The target is a MurNAc-LAA domain-containing protein from Bacillales.

Target sequence: MLTISAGHYGKGTGAKDLIDEGEEVIFVVKELAKRLKSAQIHTNIIIDQQSKNQQQNLAYLVKVHNKTNRKLDVSIHFNAVRAKTTAAIGTEVLYVNPAILPLAKKMSAAISNAGGFKNRGAKRRTDLAILNKTTAPAILIEICFVNSTKDILLYHNNQFEIFDAIVQVLLGFV

Starting binder sequence: DEREREAREVAEAERFGRERIREIAASDDPEKRERAERLRRVLVEFAENGLLTAENREEFYRAFEKLL

Backbone model:
């Protein structure tokens, strides 16, 4: 059993450049939910519709993740830099617990291969509430960069392949 | 001038997106129609920021074709 959340709480609540992360992560989570349901995997889906700020959102997501029965916590995000670029930047997966590193690496590689993204790999982060305060092993997926024309074109061209790849890695874990 | 160029680029992006959306609208799959509209909005965003090129127009074509 898995618990998966959208990393933000609606339009304008995450990074915004060529796409709006806050809106797009909700779309991605809904697409993953459909695929996981079709594969008959019990998954808790969390989309925060009530928070008014980031502090409330982070507290809400941690609380709801921790109330679920699950083997893995997953947070869906897009990444950002300060300014628009035509350069490909890539995909990465963040983690804290060394025990989940193999999954984080596999996920980053799978998204990279499916989307055609540069593979930035798994990166350890010790300062993120969704990774630190959830009690199951956790990963945070940064699908690609909202500021990169190349990343965004790859994402839109390969969305189905990217979503299928994420689901396949999750299926192999459970 | 700059205003005329920008208006032409936006109009071109709108026509382009409308052409592909019409093709997808013949589909009875509402999810395909929603995805096409989302992609059209990104195309317009590229055009409005002066980021639309001959090469990435072809990438948008391919993205729309995958929805058909």
């Amino acid at each position: 059993m898995l618990t998966i959340s959208a990393g933000h709480y609606g339009k304008g609540t995450g990074a915004k450049d060529l796409i709006d992360e806050g809106e797009e992560v909700i779309f991605v989570v809904k697409e993953l939910a459909k695929r996981l349901k079709s594969a008959q995997i019990h998954t808790n889906i969390i989309i925060d519709q009530q928070s008014k700020n980031q502090q409330q959102n982070l507290a809400y997501l941690v609380k709801v993740h921790n109330k679920t029965n699950r083997k893995l916590d997953v947070s869906i995000h897009f990444n950002a830099v300060r300014a628009k670029t035509t350069a490909a930047i890539g995909t990465e997966v963040l983690y804290v617990n060394p025990a989940i590193l193999p999954l984080a690496k596999k996920m980053s590689a799978a998204i990279s291969n499916a989307g055609g993204f540069k593979n930035r790999g798994a990166k350890r982060r010790t300062d993120l509430a969704i990774l630190n305060k959830t009690t199951a092993p956790a990963i945070l997926i940064e699908i690609c960069f909202v500021n990169s024309t190349k990343d965004i074109l790859l994402y839109h061209n390969n969305q189905f392949e990217i979503f299928d790849a994420i689901v396949q890695v999750l299926l192999g874990f459970v | 001038d700059e205003r005329e160029r920008e208006a032409r680029e936006v109009a071109e992006a709108e026509r382009f997106g409308r052409e592909r959306i019409r093709e997808i609208a013949a589909s009875d799959d509402p999810e395909k129609r929603e995805r096409a509209e989302r992609l059209r909005r990104v195309l317009v965003e590229f055009a409005e920021n002066g980021l639309l090129t001959a090469e990435n127009r072809e990438e948008f074509y391919r993205a729309f074709e995958k929805l058909l």

All structures here are computed rather than measured, as is every judgment of whether a mutation helps or harms binding.

## Variant 1: Ala63Thr and Lys66Asp

Predicted affinity is compromised, and both mutations are dropped. In the starting binder's third helix, Ala63 and Lys66 lie against the target's Asn157, and Lys66 also hydrogen-bonds to target Asn158 and forms a salt bridge with target Glu161. The variant cannot be placed reliably. Aspartate may repel Glu161, and branched threonine may crowd Asn157.

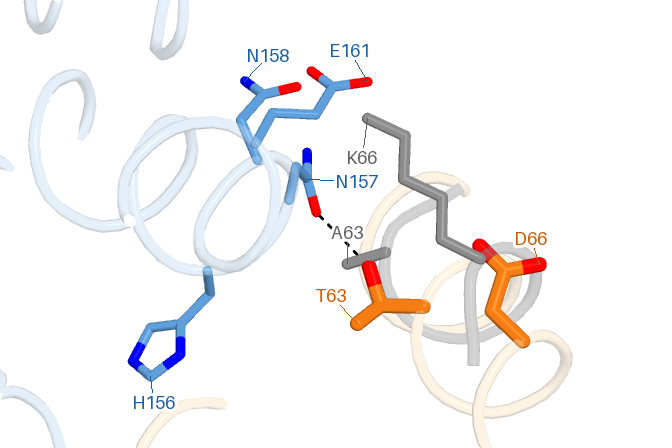
Binder Lys66Asp and Ala63Thr near target Asn157, Asn158 and Glu161, with old side chains gray, new ones orange and target residues blue. Only one of the repeated predictions is pictured each time, with dashes for its possible hydrogen bonds; a bond that most other predictions lack is treated as absent in the text.

## Variant 2: Phe46Gln and Leu51Phe

Once these are introduced, the design becomes a much weaker binder in the prediction, so neither stays. Phe46, in the binder's second helix, covers the target's Leu18, Thr149 and Leu153, while binder Leu51, in the following loop, touches target Lys84 and Thr149. No dependable pose emerges. Polar glutamine probably suits this largely hydrophobic patch poorly, and a ring at 51 may not fit.

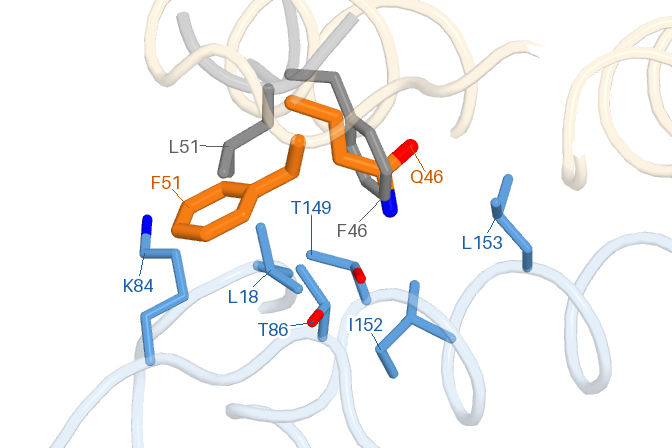
Binder Phe46Gln and Leu51Phe with target Leu18, Lys84, Thr149 and Leu153.

## Variant 3: Leu51Pro and Asn56Ser

With this pair, contact with the target should weaken sharply, and the starting design stands. Binder Leu51 rests on target Lys84 and Thr149, and binder Asn56, in the third helix, on target Leu153. The new contacts are uncertain, but both replacements shorten a packing side chain, and proline may also distort the loop.

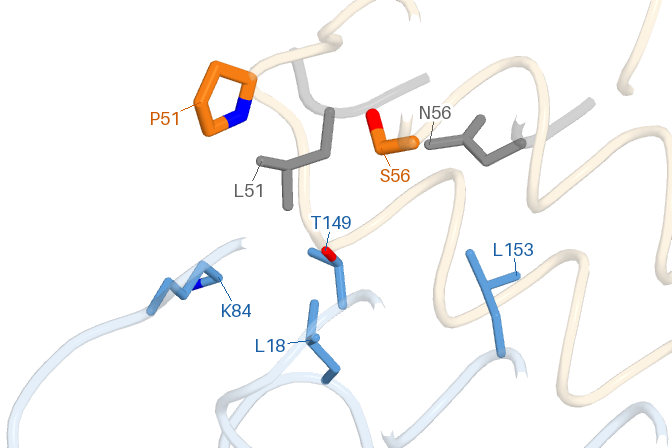
Binder Leu51Pro and Asn56Ser, overlaid on the earlier design's pose, near target Lys84, Thr149 and Leu153.

## Variant 4: Glu31Phe and Phe60Tyr

This variant is computed to be affinity-lowering and is set aside. The binder's Glu31, in the second helix, pairs with target Lys34 but sits near the target's own Glu31, a like charge. Binder Phe60, in the third helix, contacts target Leu153. With no trustworthy pose, possible costs include the lost salt bridge and a tyrosine hydroxyl in nonpolar surroundings.

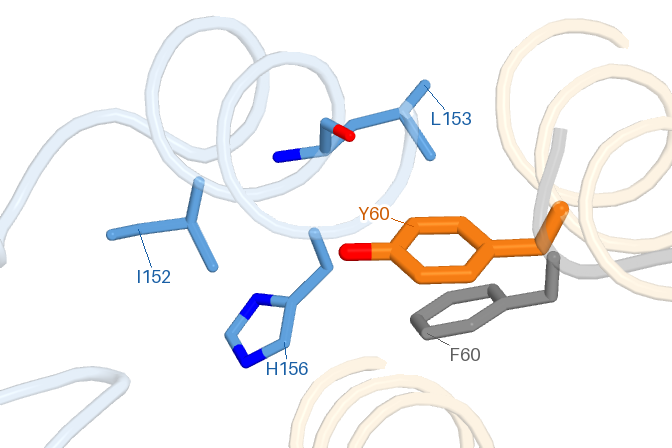
Binder Phe60Tyr beside target Ile152, Leu153 and His156.

## Variant 5: Glu45Ala and Phe46Leu

These mutations are expected to lower affinity and are not kept. Both original binder residues lean on the target's Leu18, with Phe46 extending to target Thr149 and Leu153. The variant's placement is unresolved. Leucine remains hydrophobic, but the smaller pair may cover too little of the patch.

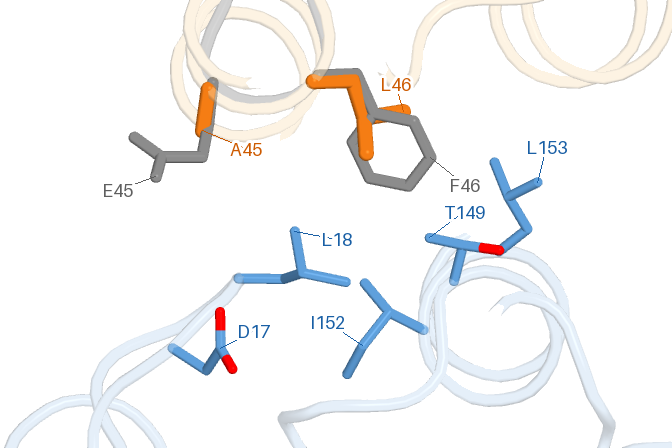
Binder Phe46Leu and Glu45Ala with target Leu18, Thr149 and Leu153.

## Variant 6: Asn56Glu and Lys66Arg

Modelled affinity is compromised, leaving the starting design in place. Binder Asn56 originally touches target Leu153, and binder Lys66 engages target Asn157, Asn158 and Glu161. The variant finds no convincing pose. Arginine preserves the charge at 66, so suspicion falls more on placing glutamate beside a leucine, though neither change is isolated.

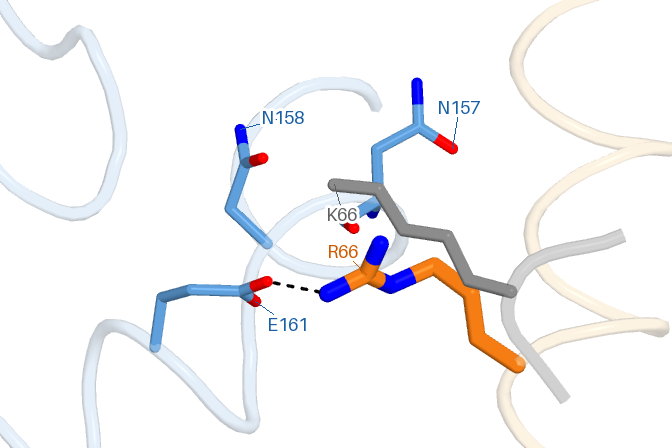
Binder Lys66Arg near target Asn157, Asn158 and Glu161.

## Variant 7: Arg38Ser and Glu45Arg

Once these are introduced, the design is predicted to bind more tightly, and it becomes the best design so far. Binder Arg45 keeps the contact with target Leu18 and adds a hydrogen bond to the backbone of target Asp17, which suits a long hydrogen-bond donor. In the same helix, Ser38 only grazes target Glu24 and His156, giving up Arg38's salt bridge to Glu24 and its packing against target Phe27.

Binder Arg35 takes over the bridge to Glu24, leaving target Glu31 and Phe160, and binder Leu51 loses touch with target Lys84. Either mutation could account for the gain.

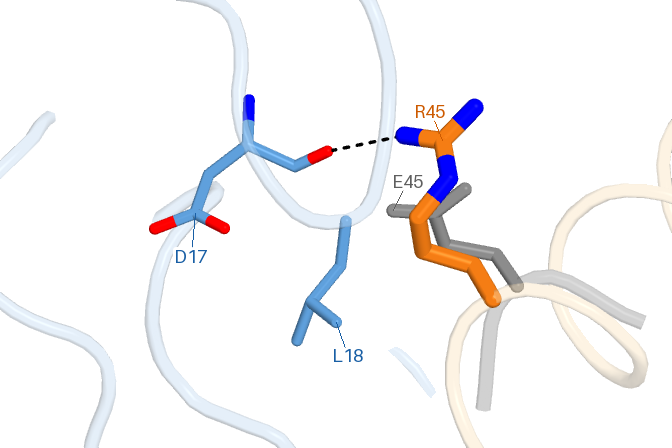
Binder Glu45Arg beside target Asp17 and Leu18.

## Variant 8: Arg35Val and Phe60Val

Here contact with the target should weaken greatly, so both mutations are discarded. In the best design so far, binder Arg35 bridges to target Glu24 and lies on target Phe27, while binder Phe60 meets target Leu153. The variant has no reliable placement. Valine cannot form the salt bridge, offers less packing surface and is a poor helix former.

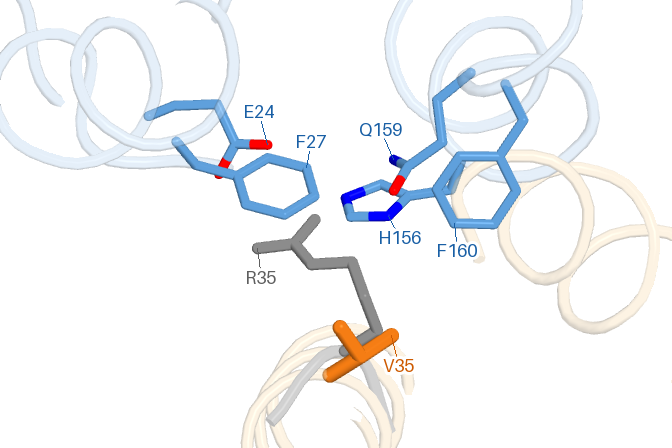
Binder Arg35Val, overlaid on the earlier design's pose, near target Glu24 and Phe27.

## Variant 9: Asn49Glu and Asn56Arg

The prediction marks this variant as strongly affinity-lowering, and it is not retained. At the end of the binder's second helix, Glu49 turns simple packing against target Lys84 into a salt bridge. Binder Arg56 keeps target Leu153 and adds packing and a hydrogen bond with target Thr149, while binder Ala63 stops packing against target Asn157. These mostly favorable-looking changes do not explain the decline.

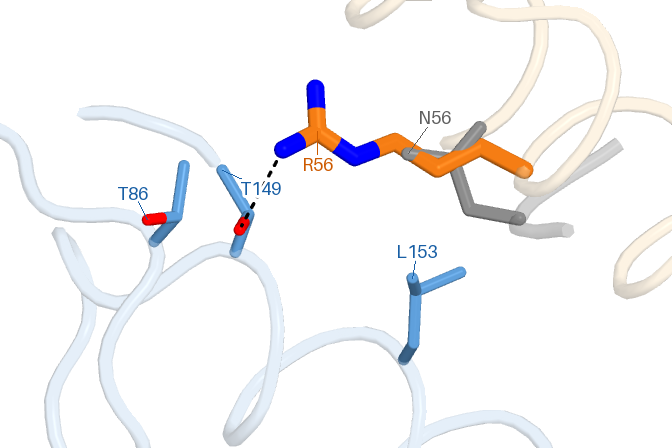
Binder Asn56Arg with target Thr86, Thr149 and Leu153.

## Variant 10: Glu31Asp and Glu59Ala

This pair is expected to lower affinity and is left behind. Binder Asp31 keeps the salt bridge to target Lys34 and no longer sits close to target Glu31. In the binder's third helix, Ala59 retains Glu59's backbone hydrogen bond to target Asn157 but loses its contact with target Leu153. That lost packing may matter, as may aspartate's low helix propensity.

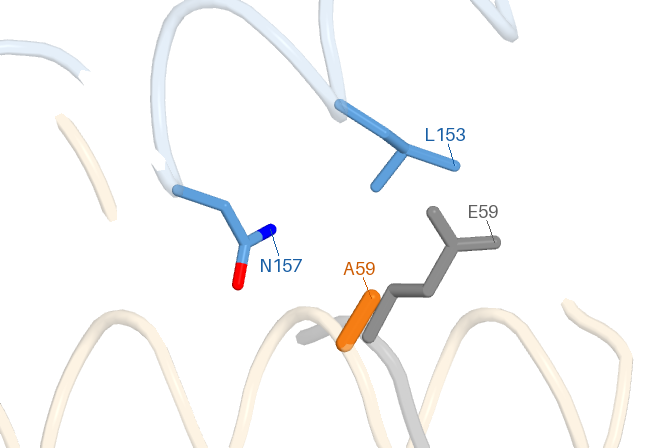
Binder Glu59Ala near target Leu153 and Asn157.

## Variant 11: Glu34Ala and Leu51Ala

Predicted affinity is severely compromised, and the best design so far is unchanged. Binder Glu34, in the second helix, only brushes target Phe27, whereas binder Leu51 sits against target Thr149. No credible pose results. Every substitution of Leu51 has accompanied a large decline, suggesting that its size and shape matter, although it has never been changed alone.

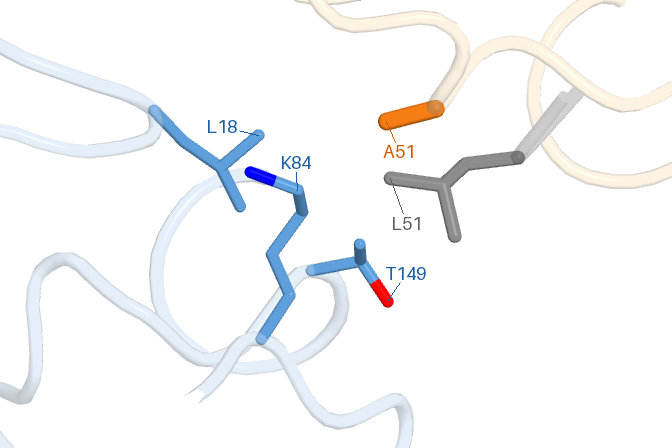
Binder Leu51Ala near target Leu18, Lys84 and Thr149.

## Variant 12: Ala54Pro and Glu59Ala

With these introduced, the design becomes a tighter binder in the model, and both are carried forward. Binder position 54, early in the third helix, makes no lasting target contact before or after. This time binder Ala59 keeps both the packing on target Leu153 and the backbone bond to target Asn157, and binder Phe46 gains target Ile152.

Proline may stabilize the start of the helix. Since Glu59Ala also appears in variant 10, its accompanying mutation seems to matter.

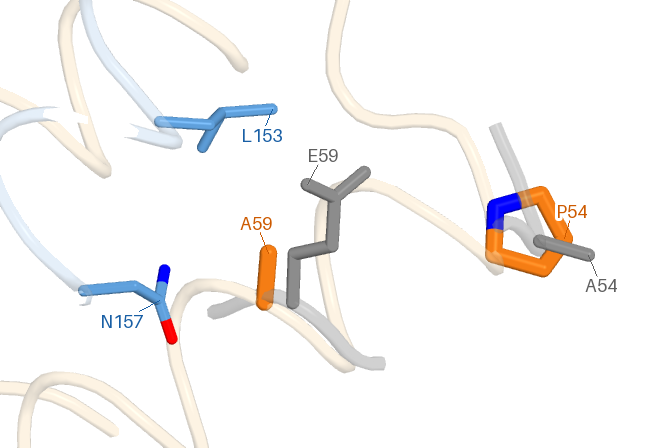
Binder Glu59Ala and Ala54Pro, with target Leu153 and Asn157.

## Variant 13: Asn49Glu and Phe60Ile

When these are applied, modelled contact with the target weakens markedly, and neither is adopted. Binder Glu49 still touches target Lys84, without a salt bridge, and binder Ile60 still touches target Leu153. However, binder Phe46 loses target Ile152, and binder Arg45 approaches the like-charged Lys84. These modest shifts hardly explain so large a decline, but both variants containing Glu49 fare badly.

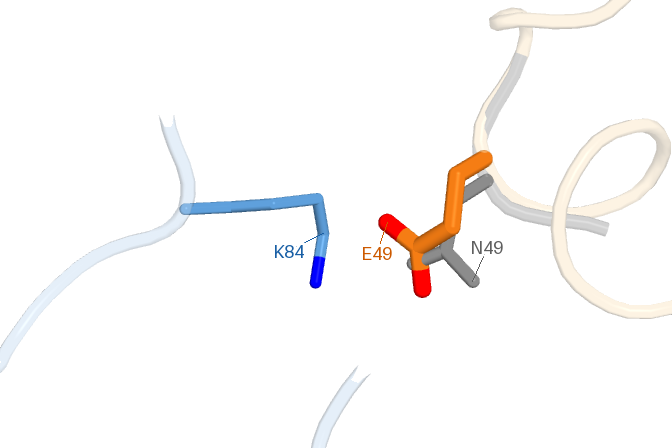
Binder Asn49Glu beside target Lys84.

## Variant 14: Arg45Glu and Lys66Arg

This variant is computed to be strongly affinity-lowering and is dropped. Beforehand, binder Arg45 lies on target Leu18, despite the like charge of nearby target Lys16, and binder Lys66 holds target Asn157 and Glu161. The new pose is indeterminate. Restoring glutamate undoes part of variant 7, which hints that arginine suits position 45, though the change at 66 clouds the comparison.

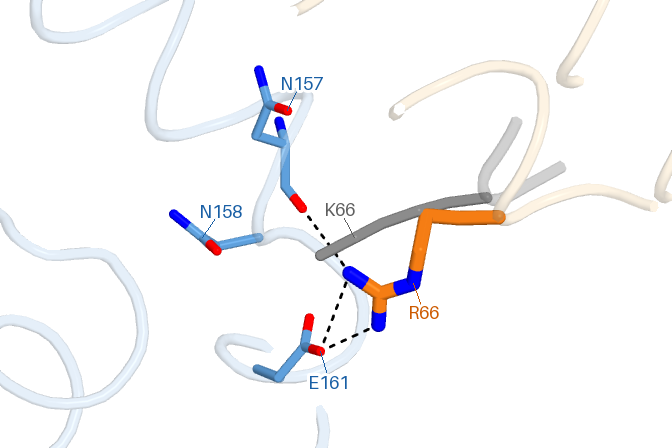
Binder Lys66Arg with target Asn157, Asn158 and Glu161.

## Variant 15: Glu31Asp and Leu39Ala

These mutations are expected to lower affinity greatly and are not kept. Binder Glu31 pairs with target Lys34, and binder Leu39, in the middle of the second helix, rests against target His156. The variant cannot be positioned with confidence. Alanine probably leaves a gap over the histidine, and aspartate again features in a decline.

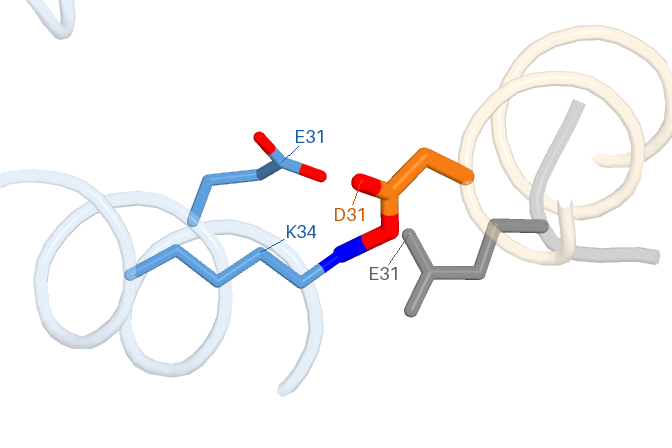
Binder Glu31Asp near target Glu31 and Lys34.

## Variant 16: Glu31Met and Lys66Arg

Predicted affinity is improved, and both mutations join the best design so far. Binder Met31 gives up the bridge to target Lys34, escapes the like charge of target Glu31 and settles against target Phe27 and Phe160. Its flexible nonpolar chain may fit these rings better than the rigid phenylalanine of variant 4.

Binder Arg66 keeps the bond to the backbone of target Asn157 and the bridge to target Glu161, but no longer packs against Asn157. Binder Ala63 gains a backbone bond to Asn157, while binder Phe46 loses target Ile152. Because Arg66 also occurs in two declining variants, methionine is the likelier contributor, though this is not isolated.

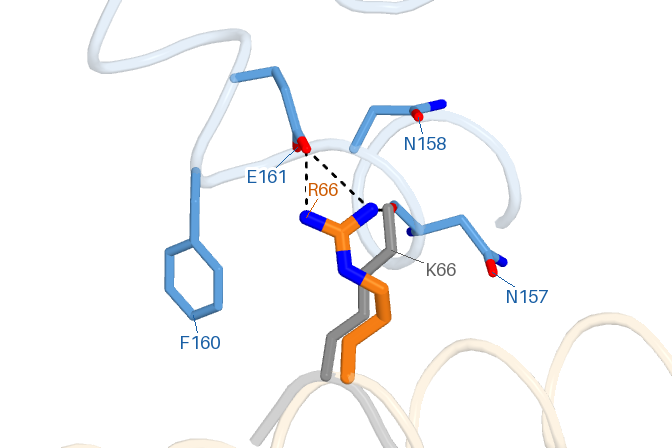
Binder Lys66Arg near target Asn157, Asn158, Phe160 and Glu161.

## The resulting design

Variant 16 is the best overall, with a confidently modelled interface and much better predicted binding than the start. It carries Glu31Met, Arg38Ser, Glu45Arg, Ala54Pro, Glu59Ala and Lys66Arg.

Final binder sequence: DEREREAREVAEAERFGRERIREIAASDDPMKRERAESLRRVLVRFAENGLLTPENREAFYRAFERLL

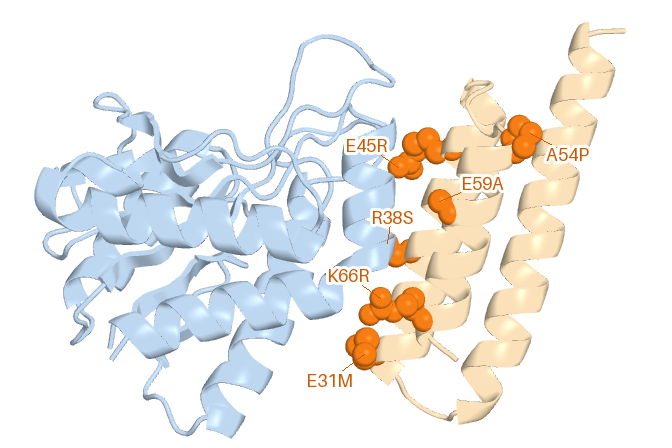
The final complex, with the target pale blue, the binder pale orange and side chains that differ from the start as orange spheres.

## What this target favors

Since all mutations come in pairs, preferences at single positions are inferences. The predictions favor a broad nonpolar face: binder Phe46 over target Leu18, Thr149 and Leu153, binder Leu51 against Thr149, and binder Phe60 against Leu153. Binder Leu39 and Val42 cover target His156, while binder Met31 and Leu67 meet target Phe160, with Met31 also reaching target Phe27.

Around this face, they favor long, positive binder side chains: Arg35 for target Glu24 and Gln159, Arg45 for the backbone around target Leu18, and arginine or lysine at 66 for target Asn157 and Glu161. Alanine suffices at binder positions 59 and 63, whose backbone bonds to target Asn157, and neutral asparagine suits 49 and 56.

The predictions disfavor shrinking or reshaping the binder's hydrophobic residues at 39, 46, 51 and 60, replacing Arg35 with valine, and introducing aspartate at 31 or 66 or glutamate at 45, 49 or 56.